# Nanobody mutations against a HicB family antitoxin

The target is a type II toxin-antitoxin system HicB family antitoxin from Micrococcales.

Target sequence: MSTWHYLPVFVEDEAKVEYSICEVFLDDDGLLEAWTEICSIAASGESADELRSDLEYMLNDVACWAPVRFSDLTVGMRLHPTQSHSA

Starting nanobody binder, numbered sequentially along the chain: QVQLQESGGGLVQPGGSLRLSCAASGSTSGIKFMGWYRQVPGKERELVATINNNGNTMFADSARGRFTISRGNAKNTVYLQMNNLKPEDTAVYYCWSRLLGDPESATWGQGTQVTVSS

This is the structural model for those sequences.
Amino acid sequence: MSTWHYLPVFVEDEAKVEYSICEVFLDDDGLLEAWTEICSIAASGESADELRSDLEYMLNDVACWAPVRFSDLTVGMRLHPTQSHSA
Amino acid sequence: QVQLQESGGGLVQPGGSLRLSCAASGSTSGIKFMGWYRQVPGKERELVATINNNGNTMFADSARGRFTISRGNAKNTVYLQMNNLKPEDTAVYYCWSRLLGDPESATWGQGTQVTVSS
């Protein structure tokens, strides 16, 4: 019943911002249940095709989800899709 | 297909420790996550801990700081080390796994009982 996807996150350190990817689990109501406790993961697979597929999932999720400050992640929060104007 | 076999459950006193093991067999290529959920009778299964194919971990708030998750050198076995156990940790603990790109639910083990009681 729970689901997961990739999520763009960012960390700020004084004058620097770094974006990266984490994995998130959502409960049946779509609320954040858990996430990767280190905000740095790499695509992988047991073949070049599987690696490519993982990269495509990452790209799609980065495009579809609004980035979240990593330190703001908390159980029960709602994640938001990226809003874009279609003209 | 993936098959999961758990071991290590049992009865322990409050403050004690247990280590659960889960071995995956069958079609284990492409496993994205392995980990543990638990279920108290009459309640829904809840996440305890997971480890991804990069070695990164996630924990539920109730487990953070007391439980650790690791995997064996072959990456087909995961261990849940549970320390400072409390009566509230009493539950059936299920190993689970999820494949990359699988739109369906996780694969589940049969469960192992953990009972924390004086």

All structures and binding changes here are computed predictions, and none has been checked by measurement.

## Ser29Tyr and Pro103Arg

Binder Ser29 in CDR1 grazes target Glu46, and Pro103 in CDR3 has no lasting contact. What happens when they become tyrosine and arginine?

Predicted affinity is higher, and this variant becomes the running best. Tyr29 packs against target Glu46. Arg103 lies against target Trp4, His5 and Tyr57, forms a salt bridge with Asp61, and hydrogen-bonds through its backbone to Thr3. Both longer side chains reach previously unused surface, so either may contribute.

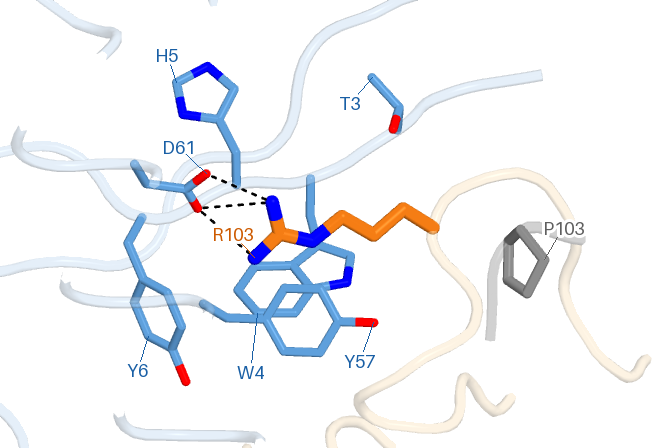
Pro103Arg near target Trp4, His5, Tyr57 and Asp61, with the old side chain gray, the new one orange and target residues blue. Throughout, dashed lines are the polar contacts of just the one model drawn; the text follows the consensus of the predictions, so the two can differ.

## Phe33Leu and Arg103Leu

Binder Phe33 in CDR1 rests on target Trp4, Glu23 and Phe25, while Arg103 pairs with target Asp61. Can leucine serve at both positions?

Predicted binding is greatly reduced, and no reliable complex emerges. Leucine supplies neither an aromatic face nor a charge, and either loss could matter.

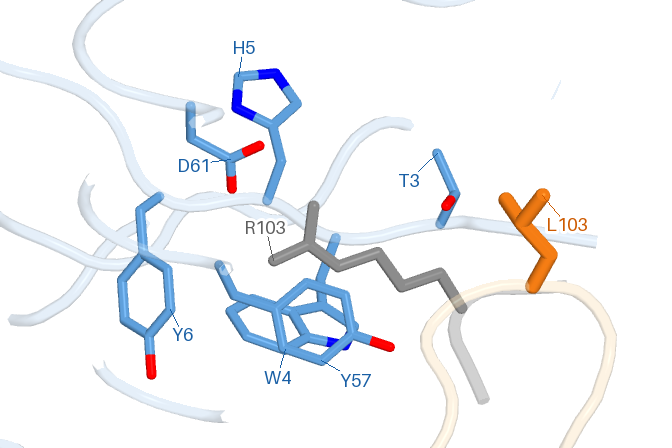
Arg103Leu overlaid on the earlier design's pose, near target Trp4, Tyr57 and Asp61.

## Arg98Asn and Arg103Glu

In CDR3, binder Arg98 touches target Trp4 and hydrogen-bonds to the Ser2 backbone, and Arg103 pairs with target Asp61. What does exchanging them for asparagine and glutamate do?

The variant is predicted to bind worse. Asn98 keeps only the packing, and Glu103 loses the salt bridge. The backbone hydrogen bonds from binder Thr57 and Phe59 to target Glu37 also disappear. Removing positive charge plausibly hurts against this acidic surface.

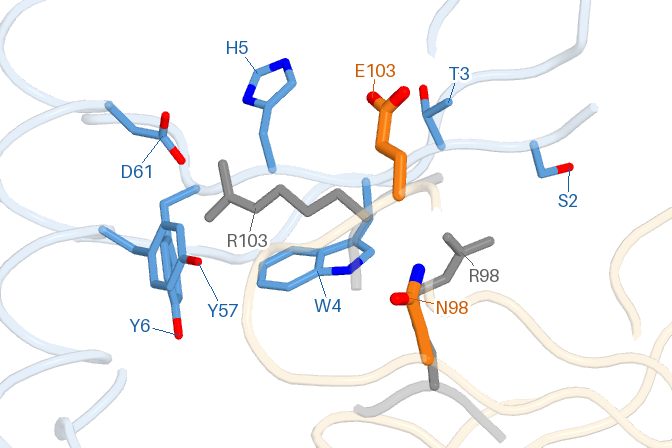
Arg103Glu and Arg98Asn near target Ser2, Trp4 and Asp61.

## Gly30Ser and Leu100Gly

Binder Gly30 in CDR1 skims target Glu46 and Glu50. Leu100 in CDR3 packs against target Trp4, Ser53, Asp54 and Tyr57. How does adding one side chain while removing the other turn out?

The predicted effect is negative. Ser30 gains a hydrogen bond to the target Glu46 backbone, but Gly100 makes little contact. Emptying the space between the target's strand and helix probably outweighs that gain.

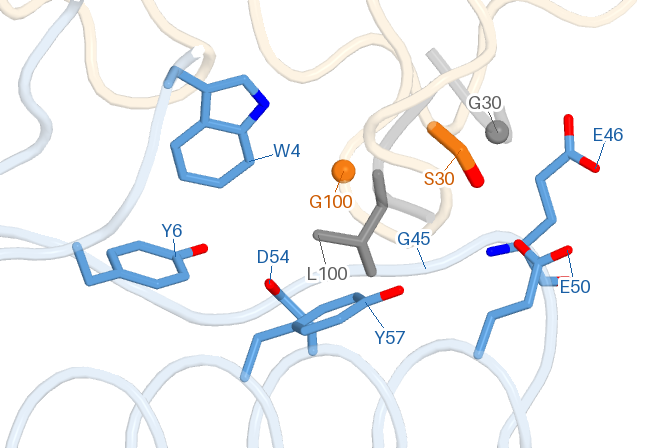
Leu100Gly and Gly30Ser near target Trp4, Glu46, Asp54 and Tyr57.

## Phe33Met, Asn56Leu and Gly101Trp

Binder Phe33 sits on target Trp4, Glu23 and Phe25. Asn56 in CDR2 touches target Thr36 and Ile38, and Gly101 in CDR3 brushes target Tyr57. How do three hydrophobic replacements fare?

Predicted affinity is much lower, with no dependable binding arrangement. Losing the ring at 33 is again a suspect, but the three mutations cannot be separated.

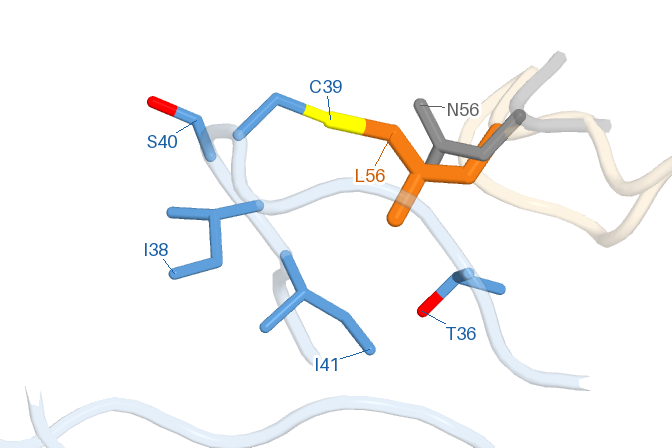
Asn56Leu beside target Thr36, Ile38 and Ile41.

## Phe33Tyr and Leu100Tyr

Binder Phe33 and Leu100 both touch target Trp4, with Phe33 also meeting Glu23 and Phe25, and Leu100 meeting the helix. What do two tyrosines change?

Predicted binding is essentially unchanged, and the running best stays. Tyr33 keeps the packing and adds a hydrogen bond to target Glu23. Tyr100 trades the leucine's contacts for target Ser44 and Gly45, hydrogen-bonding to Ser44. Gains and losses may cancel.

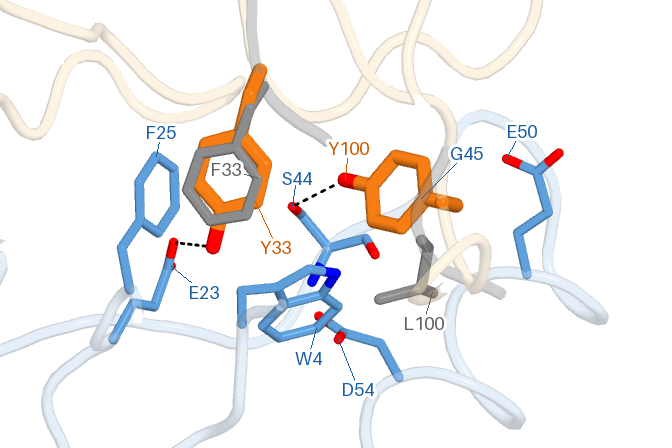
Leu100Tyr and Phe33Tyr near target Trp4, Glu23, Phe25 and Ser44.

## Asn52Tyr and Leu100Phe

Binder Asn52 in CDR2 hydrogen-bonds to target Glu23, and Leu100 lies between target Trp4 and the helix. What follows from placing rings at both?

The variant is predicted to bind far worse, and its placement on the target is uncertain. Since a ring at 100 was tolerated in the previous variant, crowding at 52 is the likelier cause.

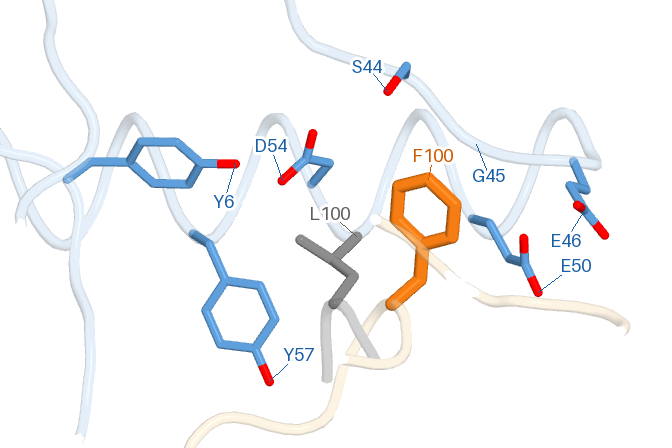
Leu100Phe near target Tyr6, Ser44, Asp54 and Tyr57.

## Asn54Gly, Leu99Lys and Gly101Tyr

Binder Asn54 in CDR2 lightly touches target Ile41, Ala42 and Ser44. In CDR3, Leu99 grazes target Trp4 and Gly101 grazes target Tyr57. Does changing these peripheral residues matter?

Predicted binding is improved, making this the running best. Gly54 has no steady partner, and Lys99 and Tyr101 touch only lightly, so their contacts do not explain the gain. Elsewhere, binder Tyr29 adds a hydrogen bond to target Ser47. The extra positive charge may also help.

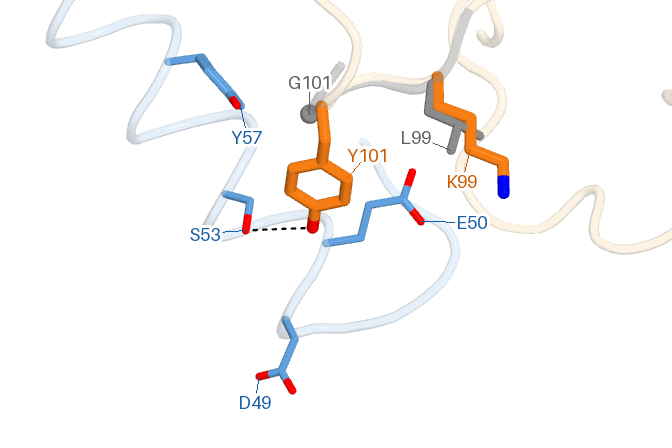
Gly101Tyr and Leu99Lys with target Asp49, Glu50, Ser53 and Tyr57.

## Lys32Arg and Asn56His

Binder Lys32 in CDR1 packs on target Trp4 and Tyr6, hydrogen-bonds to Tyr6 and forms a salt bridge with Glu23. Binder Asn56 touches target Thr36 and Ile41. Are arginine and histidine equivalent substitutes?

Predicted affinity is lower. Arg32 keeps the hydrogen bond but gives up the packing, and pairs with target Glu50 and Asp54 instead of Glu23. His56 adds contact with target Ile38. Lysine's placement may matter as much as its charge, although histidine could also be responsible.

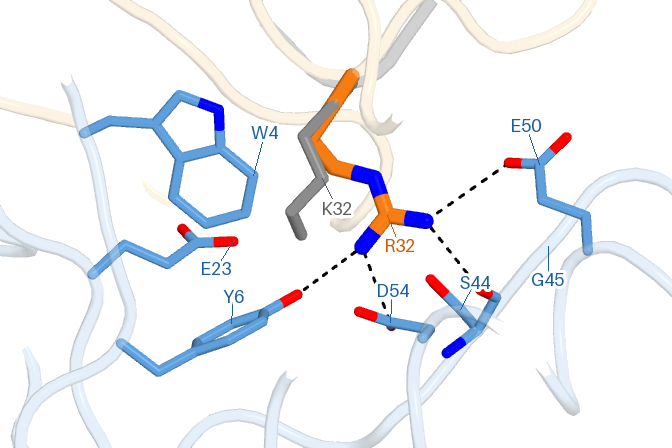
Lys32Arg among target Trp4, Tyr6, Glu23, Glu50 and Asp54.

## Asn52Asp and Arg98Lys

Binder Asn52 hydrogen-bonds to target Glu23. Arg98 touches target Trp4 and hydrogen-bonds to the Ser2 backbone. What comes of aspartate and lysine here?

The variant is predicted to bind better and becomes the running best. Lys98 packs against target Met1 and Trp4, while binder Tyr37 and Trp96 also gain contacts with Met1. Asp52 loses the hydrogen bond and sits near a like charge on target Glu23. A closer fit around the target's N-terminus may outweigh that repulsion.

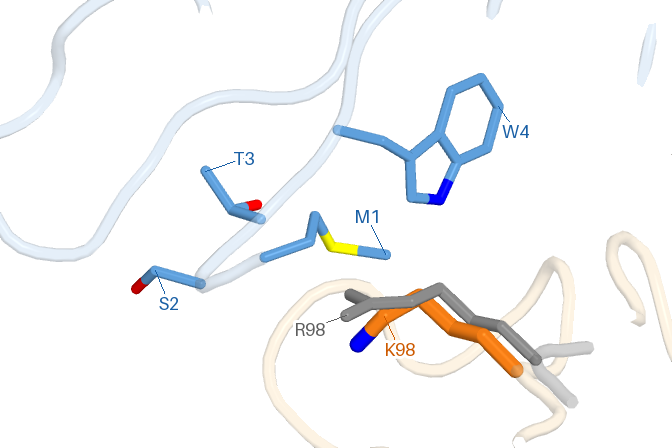
Arg98Lys beside target Met1, Ser2, Thr3 and Trp4.

## Tyr29Val, Met58Pro and Lys98Arg

Binder Tyr29 contacts target Glu46 and Ser47, and Lys98 contacts target Met1 and Trp4. Met58 in CDR2 spans target Glu23, Phe25, Ala34, Trp35 and Thr36. How does this triple mutation fare?

The predicted effect is strongly negative. Val29 makes little contact, Arg98 leaves target Met1, and Pro58 loses target Glu23 and Ala34. Both backbone hydrogen bonds to target Glu37 vanish, perhaps because proline distorts the binder segment that makes them.

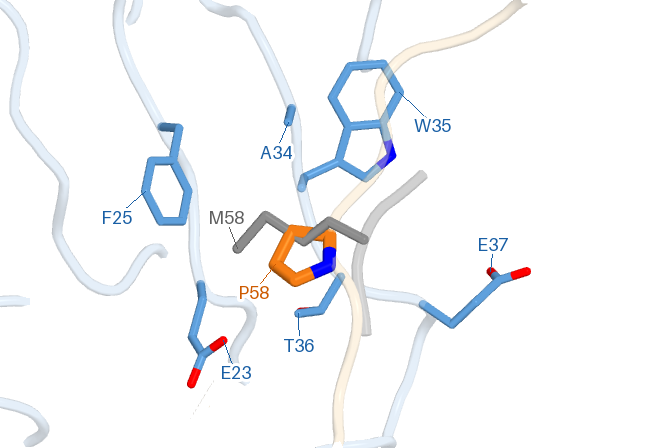
Met58Pro near target Glu23, Phe25 and Ala34 through Glu37.

## Thr50Ser and Gly54Gln

In CDR2, binder Thr50 packs on target Phe25 and Gly54 skims target Ser44. What results from trimming one and lengthening the other?

Predicted affinity is about the same, so neither mutation is kept. Ser50 still touches target Phe25, and Gln54 packs against target Ala42 and Ser44, hydrogen-bonding to the Ala42 backbone. That bond may merely replace one with water.

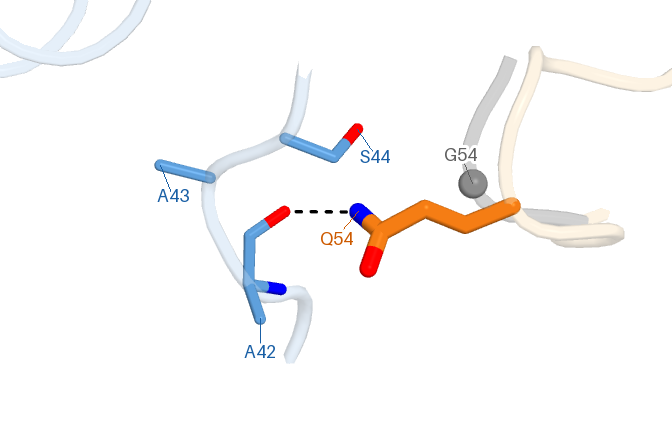
Gly54Gln beside target Ala42, Ala43 and Ser44.

## Tyr29Ser and Asp52Leu

Binder Tyr29 contacts target Glu46 and Ser47, while Asp52 sits beside the similarly charged target Glu23. What if serine returns and leucine replaces the acid?

Predicted binding is sharply reduced. Ser29 hydrogen-bonds to target Glu46 and Glu50, and Leu52 packs on target Glu23 and Thr36, but both backbone bonds to target Glu37 are lost. Leucine may displace CDR2, though the missing tyrosine could also contribute.

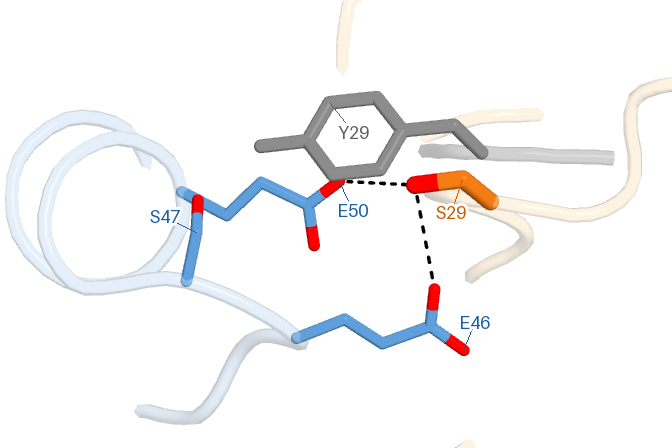
Tyr29Ser near target Glu46, Ser47 and Glu50.

## Phe33Ser, Asp52Ile and Leu100Phe

Binder Phe33 and Asp52 both meet target Glu23, while Phe33 and Leu100 share target Trp4. What happens when all three change?

Predicted affinity falls steeply, and no trustworthy complex is found. Serine cannot replace the ring's broad surface, and branched isoleucine may suit 52 poorly, but neither is tested alone.

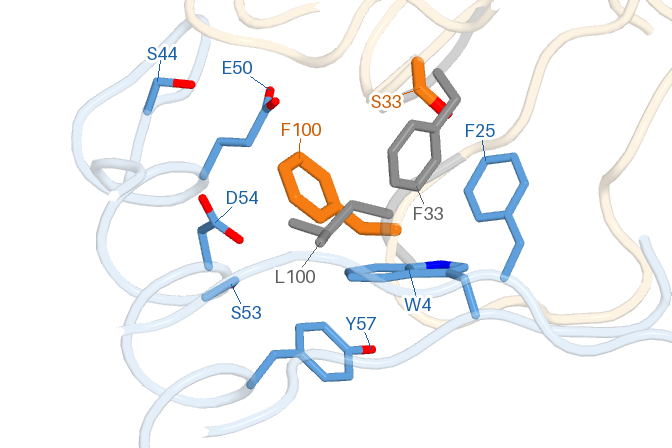
Leu100Phe and Phe33Ser overlaid on the earlier design's pose, near target Trp4, Phe25 and Tyr57.

## Phe33Tyr and Met58Leu

Binder Phe33 and Met58 both pack on target Glu23 and Phe25, with Met58 extending to Ala34, Trp35 and Thr36. How do two conservative mutations fare?

This variant is predicted to bind much worse. Tyr33 again hydrogen-bonds to target Glu23, but Leu58 no longer touches that residue, and both backbone bonds to target Glu37 disappear. Tyr33 was tolerated in an earlier background, which suggests that branched leucine fits less well than flexible methionine.

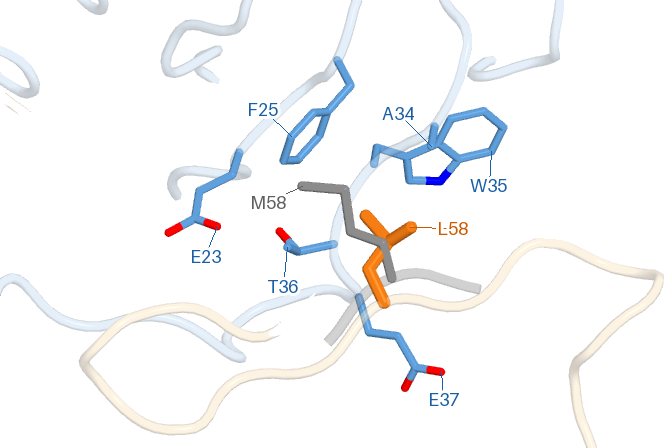
Met58Leu near target Glu23, Phe25 and Ala34 through Glu37.

## Tyr29Ser and Thr50Lys

Binder Tyr29 engages target Glu46 and Ser47, and Thr50 touches target Phe25. What do serine and lysine bring?

The predicted effect is large and negative. Ser29 holds no steady contact. Lys50 packs on target Phe25 without a salt bridge, and binder Tyr37 and Trp96 lose interactions with target Met1. A long, charged side chain may disturb this aromatic patch, compounding the loss of tyrosine.

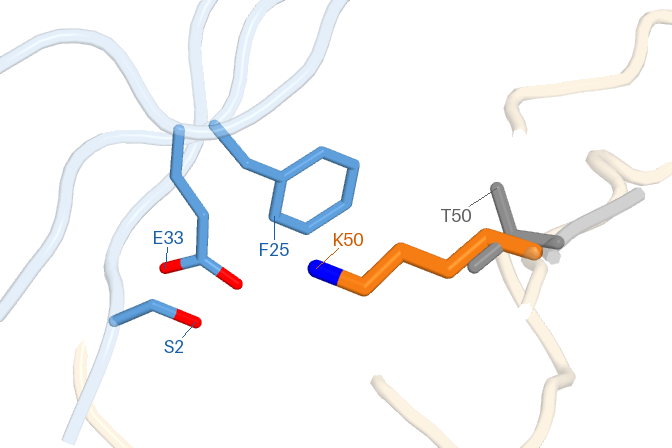
Thr50Lys near target Ser2, Phe25 and Glu33.

## Phe33Gly, Phe59Leu and Leu100Met

Binder Phe33 and Leu100 flank target Trp4. Phe59 in CDR2 packs on target Glu37 and hydrogen-bonds to it through the backbone. What is the effect of glycine, leucine and methionine?

Predicted affinity is far lower, with no credible docking arrangement. Deleting the side chain at 33 probably leaves a cavity, although the other mutations may contribute.

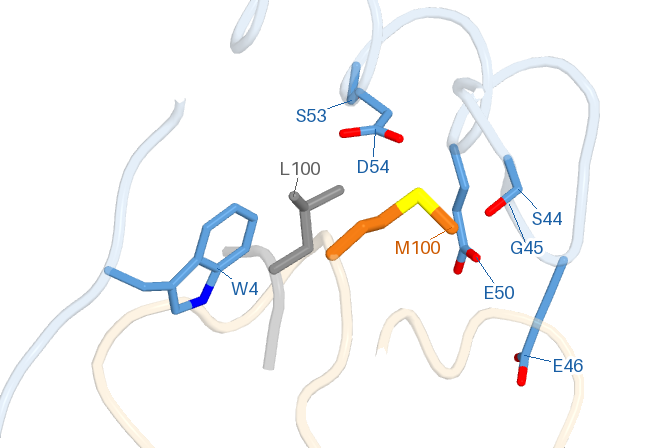
Leu100Met near target Trp4, Ser44, Ser53 and Asp54.

## Asn53Thr, Asn56Lys and Tyr101Arg

Binder Asn53 in CDR2 hydrogen-bonds to target Ser44, Asn56 touches target Ile41, and Tyr101 touches target Ser53. What does a threonine plus two positive charges do?

Predicted binding is greatly reduced. Yet Thr53 keeps its hydrogen bond, Lys56 adds one to the target Ser40 backbone, and Arg101 forms salt bridges with target Asp49 and Glu50. These contacts do not explain the decline.

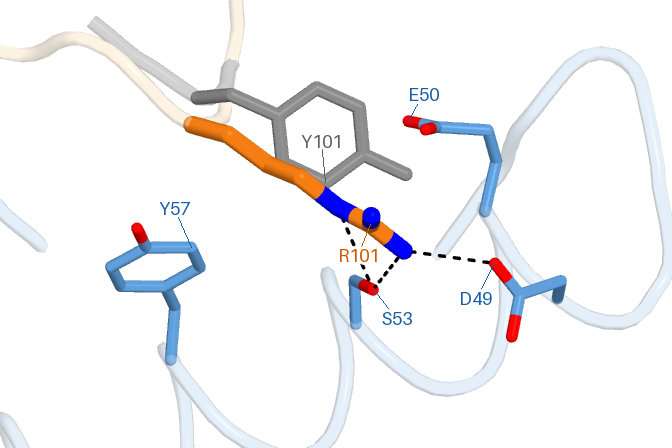
Tyr101Arg near target Asp49, Glu50, Ser53 and Tyr57.

## The overall best and what the target favors

The overall best carries Ser29Tyr, Asn52Asp, Asn54Gly, Arg98Lys, Leu99Lys, Gly101Tyr and Pro103Arg. It is predicted to bind far better than the starting nanobody, with a confidently modelled interface.

Final sequence: QVQLQESGGGLVQPGGSLRLSCAASGSTYGIKFMGWYRQVPGKERELVATIDNGGNTMFADSARGRFTISRGNAKNTVYLQMNNLKPEDTAVYYCWSKKLYDRESATWGQGTQVTVSS

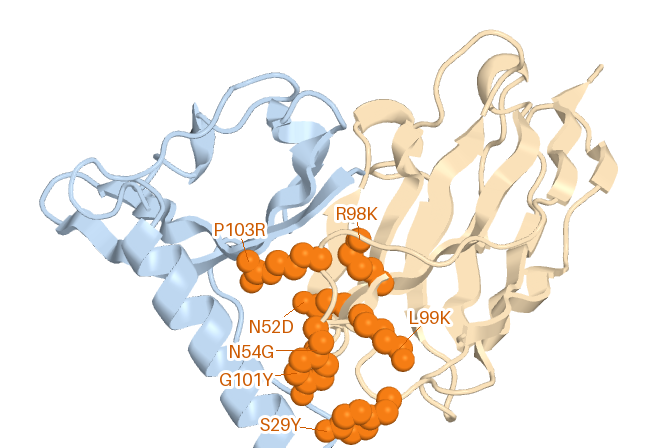
The final complex, with the target pale blue, the binder pale orange and side chains that differ from the start as orange spheres.

Because every variant combines mutations, preferences at single positions remain inferences. The predictions favor close packing around target Trp4 and Phe25, with an aromatic ring at binder position 33 and a substantial side chain such as leucine at 100. In CDR2, they favor flexible methionine at 58, a small residue at 50 and a short polar one at 52, preserving the backbone hydrogen bonds from binder Thr57 and Phe59 to target Glu37.

They also favor precisely placed positive charges: binder Lys32 toward target Glu23 and Asp54, Arg103 toward target Asp61, and Lys98 lying against target Met1 and Trp4. At the edge, tyrosine at binder position 29 suits target Glu46 and Ser47.

The predictions argue against losing the ring at 33, emptying position 100, placing hydrophobic bulk at 52 or lysine at 50, and putting proline or leucine at 58. Extra salt bridges and hydrogen bonds do not by themselves raise predicted affinity, even on this acidic target.